# Fitting a nanobody to a GNAT acetyltransferase

How does a binder cover greasy side chains while satisfying the charged and polar groups beside them? This site on a GNAT family acetyltransferase from Actinomycetaceae mixes valine and isoleucine with glutamate, lysine and exposed backbone. Burying hydrocarbon is generally favorable, but a polar group stripped of water needs a new partner.

Target sequence: MAIKIVNEASKVVVDGMNRLLPQLSSSATSMSEEDVARFLEQPSTTLFVYTPDDDPDNILGMLTLVVFEIPTGIRAWVEDVVVAEETRGQGAGRQLVDASVEYAHKIGAKTVDLTSRPTREAANRLYRRTGFEQRETNVYRYNC

Starting nanobody (VHH): EVQLVESGGGLVQAGGSLRLSCVASGITFSNYFMAWYRQPPGNERDWVATIGSGLKAYADSVKGRFTVSRDNAKNTLYLQMNSLEPEDTATYYCWDPKNDIWGQGTLVTVSS

Modelled complex:
């Protein structure tokens, strides 16, 4: 099993992402190759994928990392972590998270943040095992 | 075919200055982040500086002495190193994080 950074849209990448997107949101619509290319060209966004070593066209998980600058330094956020149902329990989530944290660290980001609903017990165990600490802070949302 | 090539290293006395360059070839120099690392003799690579679209970040050990900059039209990343100390002796590497491409390195030796 291997973790890779994806920098270019391809049929393999587009199909893989579209297989996984419904697990993130029931209202997710398919992305075109042009949509994926535009997504991948964003300077602050890095897509990590999880594939079998013997079948690199079979994308079984993905993670989006956002690394950005603010006046107080470089920060990173983990978004849209998903692992194919048939692969769950095989360490894919941990490998995706570990790779993203290492990447953020190597760029010089001071922290990597994420949010996770309290009811997502398996995800929350994963984040604690990979070194995340629960913060005492408020998260506010404004619906536009 | 895609390469990053560092240059500008050499021998300099403590208190001196050097300017390192890293030229990209075979790729459009459009990546959001570029970084400098250094590897002191017998040690692991240490982060030195990162440049994004508008903000620069530095390791505590080089703040105020080193300045990272870039010229996208020339596909070149720079590191201006001032007030050099013997502890700055290392092979300096540029790194393209998103493509995971490293240069071959340029040696900087700071004598006391």
């Amino acid at each position: 099993m291997a973790i890779k950074i994806v920098n270019e849209a391809s049929k393999v990448v587009v199909d893989g992402m579209n297989r996984l997107l419904p697990q993130l949101s029931s209202s997710a619509t398919s992305m075109s190759e042009e949509d994926v290319a535009r997504f991948l060209e964003q300077p602050s966004t890095t897509l990590f994928v999880y594939t079998p070593d013997d079948d690199p066209d079979n994308i079984l998980g993905m993670l989006t990392l956002v690394v950005f600058e603010i006046p107080t330094g470089i920060r990173a956020w983990v978004e849209d972590v998903v692992v194919a149902e048939e692969t769950r329990g095989q360490g894919a989530g941990r490998q995706l998270v570990d790779a993203s944290v290492e990447y953020a660290h190597k760029i010089g980001a001071k922290t990597v943040d994420l949010t996770s609903r309290p009811t997502r017990e398996a995800a929350n165990r994963l984040y604690r095992r990979t070194g995340f600490e629960q913060r005492e802070t408020n998260v506010y949302r404004y619906n536009c | 075919e895609v390469q990053l090539v560092e240059s500008g290293g050499g021998l300099v006395q403590a208190g001196g200055s050097l300017r390192l360059s890293c030229v990209a070839s075979g790729i459009t120099f459009s990546n959001y982040f570029m970084a400098w690392y250094r590897q002191p003799p017998g040690n692991e690579r240490d982060w030195v500086a990162t440049i994004g679209s508008g903000l620069k970040a530095y390791a505590d050990s080089v703040k105020g002495r080193f300045t990272v900059s870039r010229d996208n039209a020339k596909n070149t990343l720079y590191l201006q190193m001032n007030s050099l100390e013997p502890e700055d002796t290392a092979t300096y590497y540029c790194w393209d994080p998103k493509n995971d491409i490293w240069g071959q390195g340029t040696l900087v030796t700071v004598s006391s």

Every structure here is predicted, and every outcome is computed from those structures rather than measured. Numbering runs sequentially along each chain, not by an antibody scheme. In each round, a script changes the best binder so far, the incumbent. The binder's recognition loops are CDR1, CDR2 and CDR3.

## Round 1

Q: Binder Gly54, in CDR2, hydrogen-bonds through its backbone to target Glu69. How does p.Gly54Val alter recognition of the target?

A: Predicted recognition improves, and this variant becomes the incumbent. Val54 keeps the bond. Binder Trp95 gains contact with target Tyr103, while binder Thr50 leaves target Ile74 and binder Asn99 loses its bond to target Asn7. Valine may help by stiffening the loop.

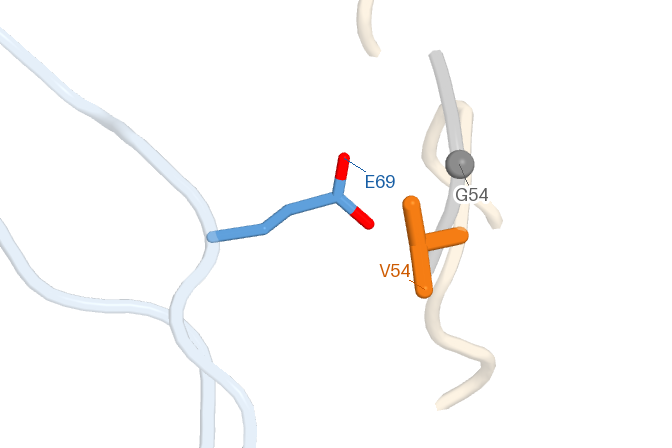
The p.Gly54Val change beside target Glu69, with the old side chain gray, the new orange and the target blue. Each close-up shows one of several predicted models, with close polar atoms joined by dashes; the text goes by what most predictions agree on, which may be fewer bonds.

## Round 2

Q: In CDR1, binder Tyr32 touches target Pro43, Ser44, Phe68 and Glu69, and binder Phe33 covers a patch including target Val67, Ile74 and Ile107. In CDR2, Thr50 meets target Ile107, and Leu55 meets target Glu69 and Gly73. What would you expect p.Tyr32Trp, p.Phe33Trp, p.Thr50Ser and p.Leu55Glu to do to binding, if anything?

A: Probably weaken it greatly, by prediction; the incumbent stays. No reliable complex emerges. Larger rings may crowd the surface, or the new glutamate may repel target Glu69.

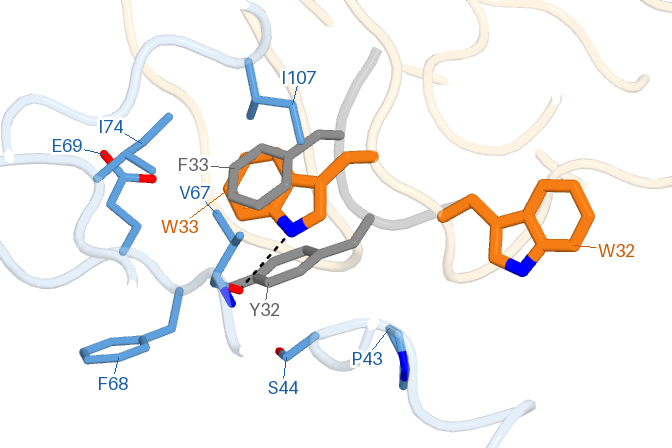
The changes p.Phe33Trp and p.Tyr32Trp, with target Pro43, Val67, Glu69 and Ile107.

## Round 3

Q: Binder Phe33 rests on target Val67, Phe68, Glu69, Ile74 and Ile107. Which tag fits p.Phe33Tyr: better, worse or tie?

A: Worse in the model, so it is dropped. Tyr33 hydrogen-bonds to the backbone of target Val67 but stops packing against target Phe68, Ile74 and Ile107. Binder Tyr32 also loses contacts, though CDR2 gains some. In this setting, the new bond apparently fails to repay the lost packing.

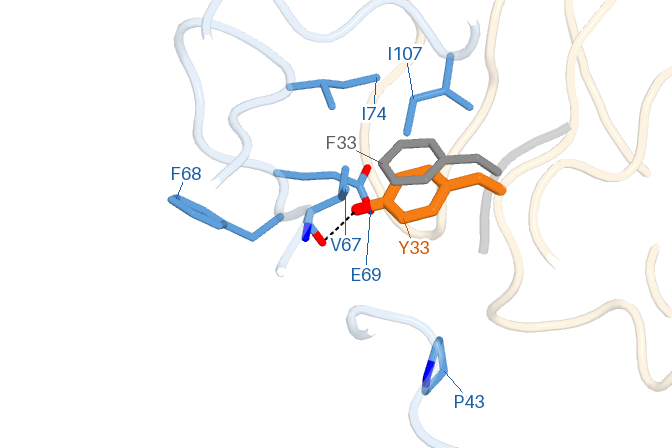
The change p.Phe33Tyr, with target Val67, Phe68, Ile74 and Ile107.

## Round 4

Q: Binder Phe33 covers the hydrophobic patch, Gly52 grazes target Glu69, and Val54 bonds to that glutamate. Asp100 in CDR3 touches target Ile5. Is binding lower or higher after p.Phe33Ile, p.Gly52Ser, p.Val54Asn and p.Asp100Ala?

A: Predicted binding is far lower, and the incumbent stands. The binder cannot be placed with confidence. Losing the aromatic ring is a plausible cause, but no change is isolated.

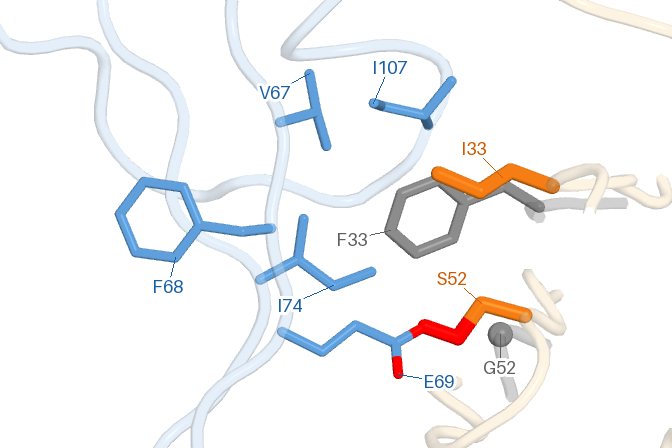
The changes p.Phe33Ile and p.Gly52Ser, with target Val67, Glu69 and Ile74.

## Round 5

Q: Binder Gly52, Val54 and Leu55 lie along target Glu69. In CDR3, the Lys98 side chain bonds to the backbone of target Leu40, Gln42 and Thr45. How do p.Gly52Lys, p.Val54Arg, p.Leu55Gln and p.Lys98Tyr alter recognition?

A: Modelled recognition worsens sharply, leaving no dependable pose, and nothing is kept. Tyrosine cannot serve clustered carbonyls as lysine's ammonium group can, although crowding in CDR2 could equally be responsible.

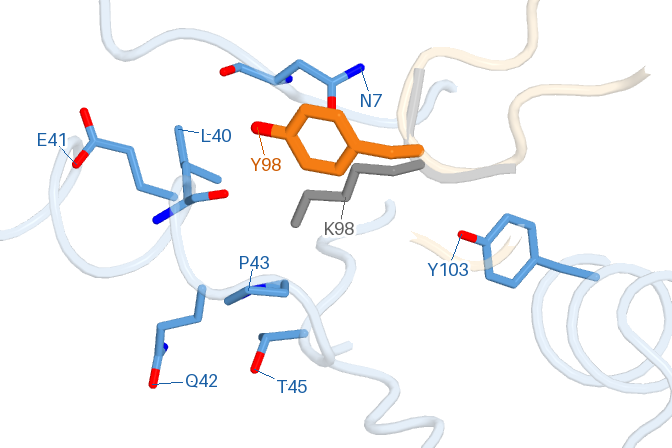
The p.Lys98Tyr variant laid onto the earlier design's pose, with target Leu40, Gln42 and Thr45.

## Round 6

Q: Binder Asn31, in CDR1, has no consistent partner on the target. What would you expect p.Asn31Gly to do to binding?

A: Probably nothing: the prediction is about level, so the incumbent remains. Gly31 brushes target Pro43. Binder Tyr32 loses its packing on target Ser44 and Phe68 and its bond to target Glu69, suggesting that these contacts are dispensable.

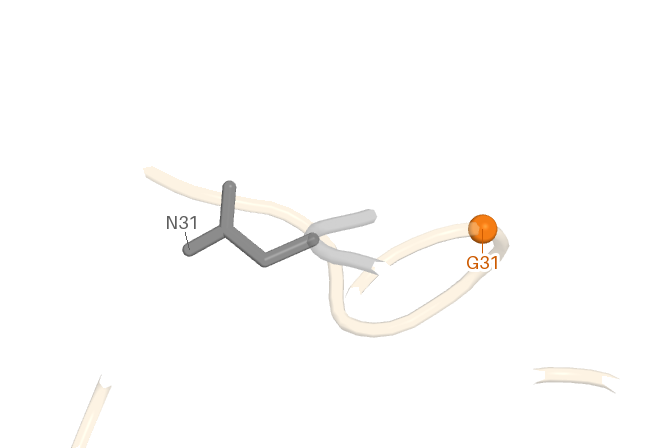
The change p.Asn31Gly, with the old binder laid onto the new pose and no target residue close enough to draw.

## Round 7

Q: Binder Asn99, in CDR3, only grazes target Asn7. Would you tag p.Asn99Arg better, worse or tie?

A: Better, by prediction, and Arg99 joins Val54 in the incumbent. Arginine also only grazes target Asn7, while binder Tyr32 trades several contacts for a bond to the backbone of target Glu41. The contacts offer no clear explanation for the gain.

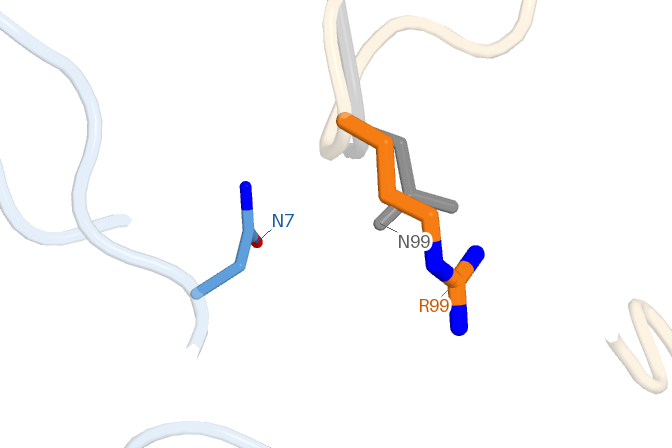
The change p.Asn99Arg, with target Asn7.

## Round 8

Q: Binder Ser53 and Leu55 hydrogen-bond to target Glu69, which binder Gly52 skims; Arg99 brushes target Asn7. Is binding lower or higher after p.Gly52Tyr, p.Ser53Gly, p.Leu55Phe and p.Arg99Gly?

A: Computed binding is much lower, with no trustworthy arrangement, so the incumbent holds. Adding rings while removing serine's hydroxyl may disrupt the turn that cradles the glutamate.

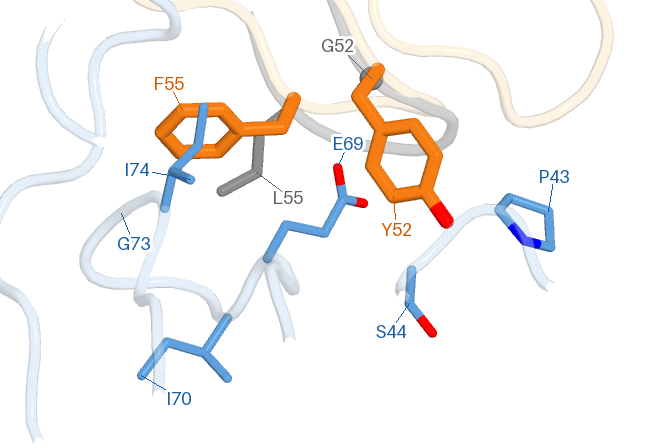
The changes p.Leu55Phe and p.Gly52Tyr, with target Glu69, Ile70 and Gly73.

## Round 9

Q: In CDR1, Phe29 makes no lasting target contact, Asn31 now grazes target Pro43, and Phe33 covers the hydrophobic patch. Binder Leu55 lies against target Glu69 and Gly73. How do p.Phe29Ile, p.Asn31Gly, p.Phe33Tyr and p.Leu55Ile alter recognition?

A: Predicted recognition improves greatly, and all four changes enter the incumbent. Tyr33 bonds to the backbone of target Val67 and Phe68, keeping contact with target Ile74 but leaving target Ile107. Binder Ile55 extends its packing to target Ile70 and Pro71, and binder Thr50 regains target Ile74. The binder's Ile29 and Gly31 touch little or nothing.

Recall that tyrosine alone loses and glycine alone ties, on an earlier incumbent. The altered surroundings may let tyrosine seat its hydroxyl at less cost in packing, but no single change can claim the credit.

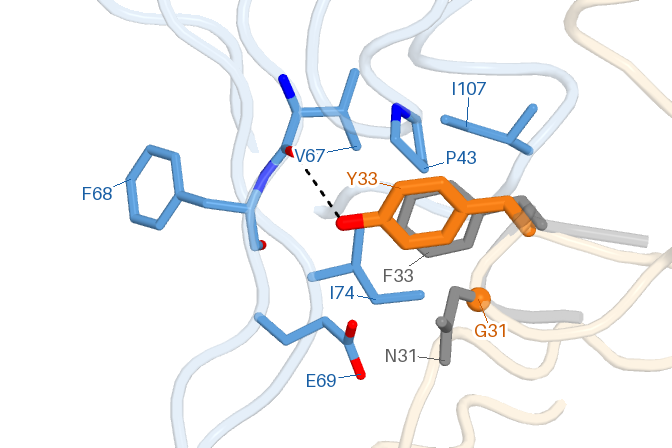
The changes p.Phe33Tyr and p.Asn31Gly, with target Pro43, Val67, Phe68 and Ile74.

## Round 10

Q: Binder Ser53 bonds to target Glu69 through both backbone and side chain. What, if anything, would you expect p.Ser53Gln to do to binding?

A: Probably nothing; the computed result is about the same, and serine stays. Gln53 keeps only the backbone bond, which suggests that the hydroxyl is not essential.

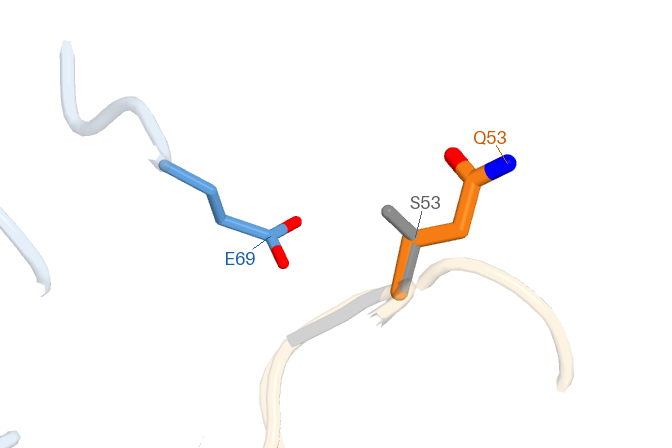
The change p.Ser53Gln, with target Glu69.

## Round 11

Q: Binder Tyr33 bonds to the target backbone, and Ile55 lies along target Glu69 to Pro71. Ala57 in CDR2 skims target Ile74 and Gly108; Pro97 in CDR3 rests on target Tyr103 and Ile107. Is the combination of p.Tyr33Phe, p.Ile55Thr, p.Ala57Arg and p.Pro97Ala better, worse or a tie?

A: Far worse in the model, and it is discarded. Phe33 regains target Ile107 but lacks the hydroxyl's bonds. Thr55 adds a bond to target Glu69 but abandons target Ile70 and Pro71. Ala97 keeps proline's partners, and Arg57 engages target Ile74, Gly108 and Lys110. The losses at binder positions 33 and 55 plausibly outweigh the additions.

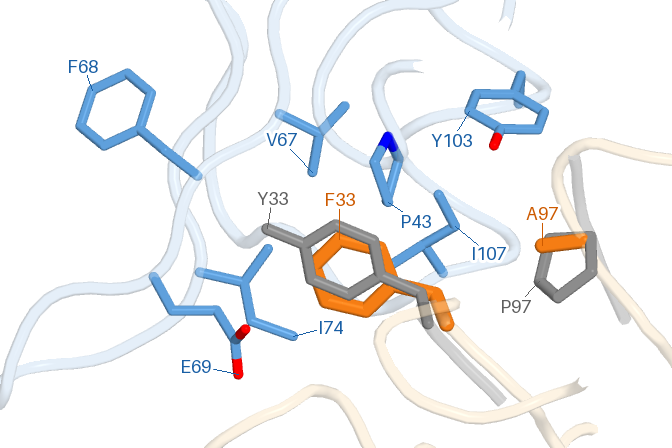
The changes p.Tyr33Phe and p.Pro97Ala, with target Val67, Phe68, Tyr103 and Ile107.

## Round 12

Q: Binder Gly31 and Arg99 lightly touch target Pro43 and Asn7 respectively, while binder Tyr33 covers the patch and Ser53 holds target Glu69. Is binding lower or higher after p.Gly31Lys, p.Tyr33Arg, p.Ser53Asn and p.Arg99Thr?

A: Far lower, by prediction, and the incumbent is retained. No convincing complex forms. One suspect is the charge placed against target Val67 and Ile74.

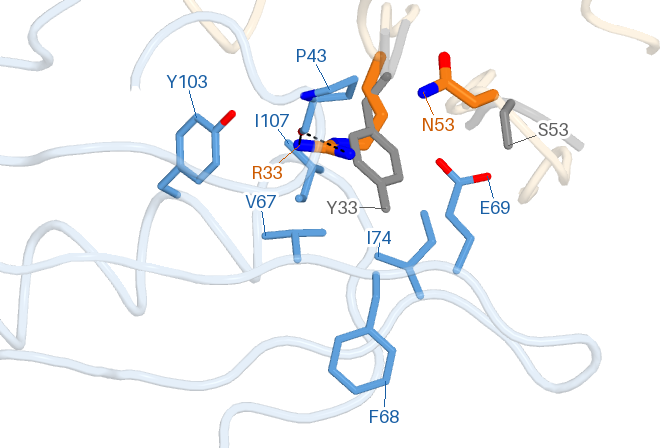
The changes p.Tyr33Arg and p.Ser53Asn, with target Val67, Glu69 and Ile74.

## Round 13

Q: Binder Tyr33 presses on target Val67, Glu69 and Ile74 while bonding to the target backbone. How does p.Tyr33His alter recognition?

A: Predicted recognition worsens, so tyrosine stays. His33 still touches target Val67 and Ile74 but loses target Glu69 and the backbone bonds; binder Trp47 picks up target Ile107. The smaller ring probably cannot reach where tyrosine's hydroxyl does.

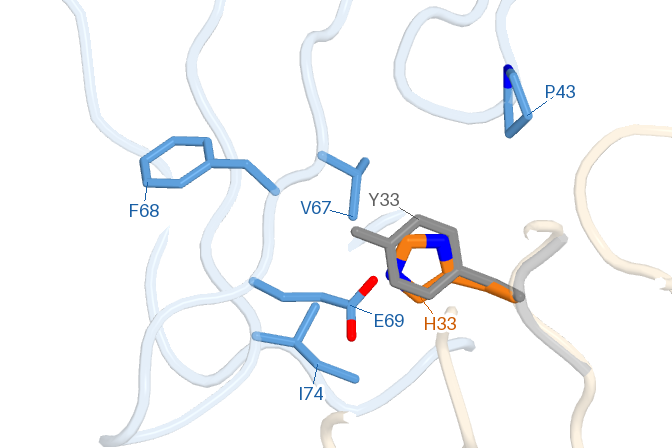
The change p.Tyr33His, with target Val67, Phe68, Glu69 and Ile74.

## Round 14

Q: Binder Thr50 nestles against target Ile74 and Ile107, bonding to the latter's backbone. Binder Val54 bonds to target Glu69, and binder Gly31 and Arg99 make only glancing contacts. What would you expect of p.Gly31Ser, p.Thr50Asp, p.Val54Gln and p.Arg99Leu?

A: Much weaker predicted binding, without a credible pose; none is carried forward. Aspartate may be to blame, since it replaces a hydrogen-bond donor with a charge beside isoleucines, but it is not tested alone.

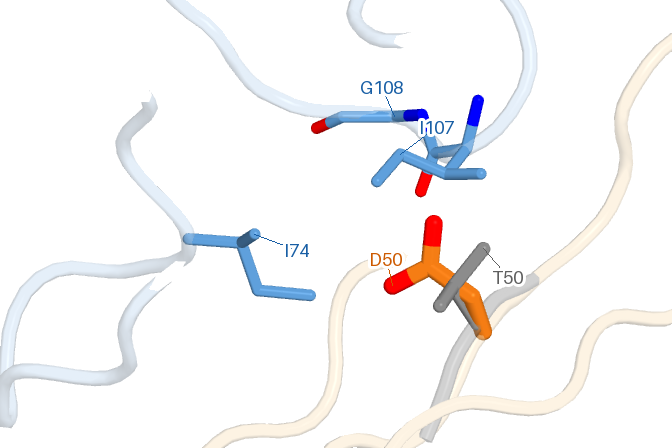
The p.Thr50Asp variant laid onto the earlier design's pose, with target Ile74, Ile107 and Gly108.

## Round 15

Q: Binder Tyr33 and Thr50 share target Ile74, binder Ala57 skims it, and Ser53 bonds to target Glu69. Which tag suits p.Tyr33Val, p.Thr50Leu, p.Ser53His and p.Ala57Lys together: better, worse or tie?

A: Far worse, as computed; the incumbent continues. Binder Val33 and Leu50 touch only target Ile107 and make no hydrogen bonds, and His53 keeps just its backbone bond. Lys57 engages target Gly108, but binder Trp47 loses that residue, and binder Tyr37 loses its bond to target Lys106. Hydrophobicity alone seems a poor substitute for shape and well-placed hydroxyls.

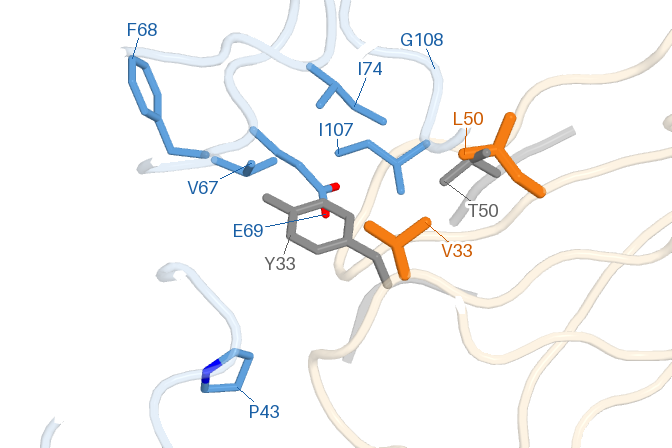
The changes p.Tyr33Val and p.Thr50Leu, with target Val67, Ile74 and Ile107.

## Round 16

Q: Binder Pro97 sits against target Tyr103 and Ile107. Is binding lower or higher after p.Pro97Asp?

A: Modelled binding is far lower, with no reliable placement, so proline stays. Here a single change is responsible. Burying a carboxylate on a nonpolar surface is likely costly, and CDR3 may also miss proline's rigidity.

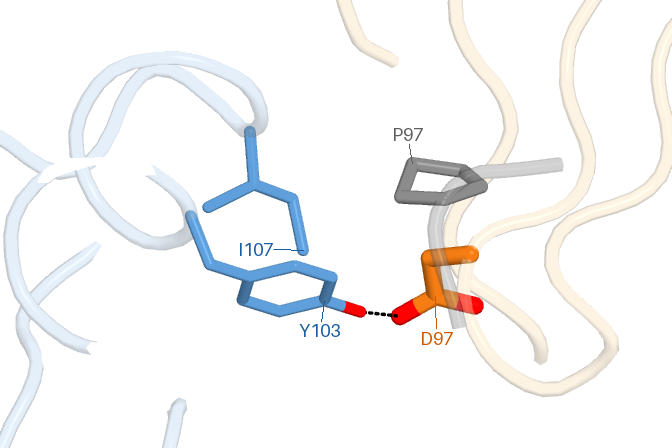
The change p.Pro97Asp, with target Tyr103 and Ile107.

## Round 17

Q: Binder Gly31 and Ala57 scarcely reach the target, whereas Tyr33 covers the patch and Lys98 grips the backbone of target Leu40, Gln42 and Thr45. How do p.Gly31Phe, p.Tyr33Asp, p.Ala57Gly and p.Lys98Thr alter recognition?

A: Predicted recognition worsens severely, and the variant is set aside. Its position on the target is uncertain, perhaps because the tyrosine and lysine anchors disappear together.

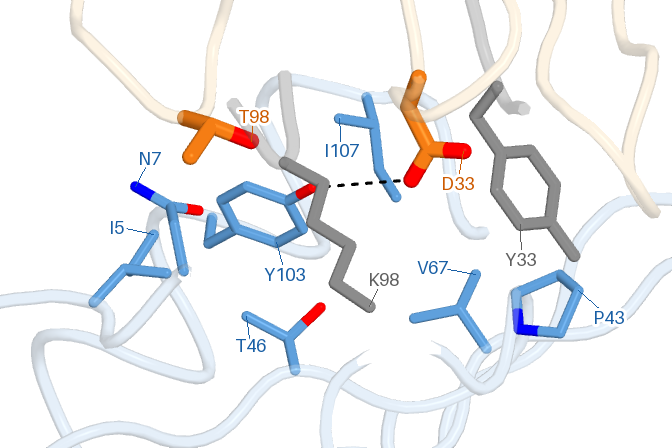
The changes p.Lys98Thr and p.Tyr33Asp, with target Asn7, Pro43, Val67 and Tyr103.

## Round 18

Q: Binder Ser53 offers target Glu69 both its backbone NH and its hydroxyl. What would you expect p.Ser53Pro to do to binding?

A: Probably weaken it greatly, the model says, and serine is kept. Pro53 touches the glutamate but makes no hydrogen bond. Since glutamine ties without the side-chain bond, the likely cause is proline's missing backbone NH, perhaps with strain in the turn.

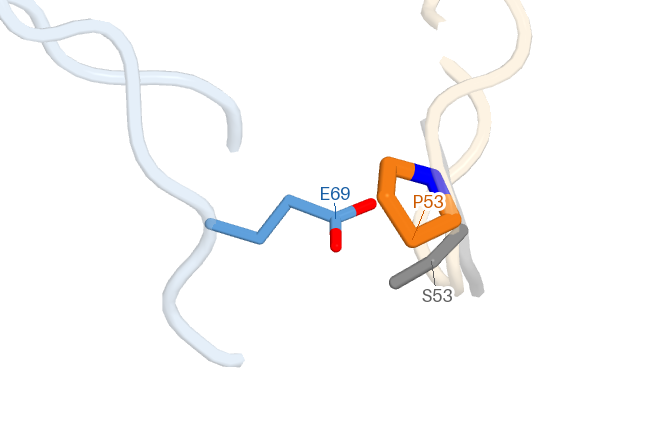
The change p.Ser53Pro, with target Glu69.

## What this target wants

The best design overall comes from round 9 and carries p.Phe29Ile, p.Asn31Gly, p.Phe33Tyr, p.Gly54Val, p.Leu55Ile and p.Asn99Arg. It is predicted to be far better than the start, with a confidently modelled interface.

Final nanobody: EVQLVESGGGLVQAGGSLRLSCVASGITISGYYMAWYRQPPGNERDWVATIGSVIKAYADSVKGRFTVSRDNAKNTLYLQMNSLEPEDTATYYCWDPKRDIWGQGTLVTVSS

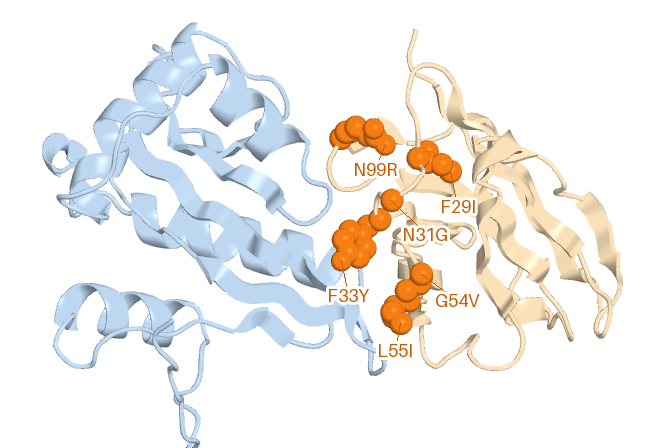
The whole final complex, with the target pale blue, the binder pale orange and side chains that differ from the start as orange spheres.

The predictions favor a binder whose backbone at positions 53 to 55 hydrogen-bonds to target Glu69, with serine or glutamine at 53 and valine over glycine at 54. The favored combination lays binder Ile55 against target Ile70 and Pro71 and lets Tyr33 bond to the backbone of target Val67 and Phe68. Tyrosine's value there appears to depend on the surrounding sequence.

On the target's helix, the models keep binder Thr50, Trp95 and Pro97 around target Ile107, with framework Tyr37 and Trp47 on target Lys106 and Gly108. Binder Lys98 supplies a charged donor to the target backbone, and arginine beats asparagine at 99 for unclear reasons.

The predictions most clearly disfavor proline at binder position 53, aspartate at 97 and, less severely, histidine at 33. More tentatively, because those changes come in groups, they argue against charge at 33 or 50 and against replacing Lys98.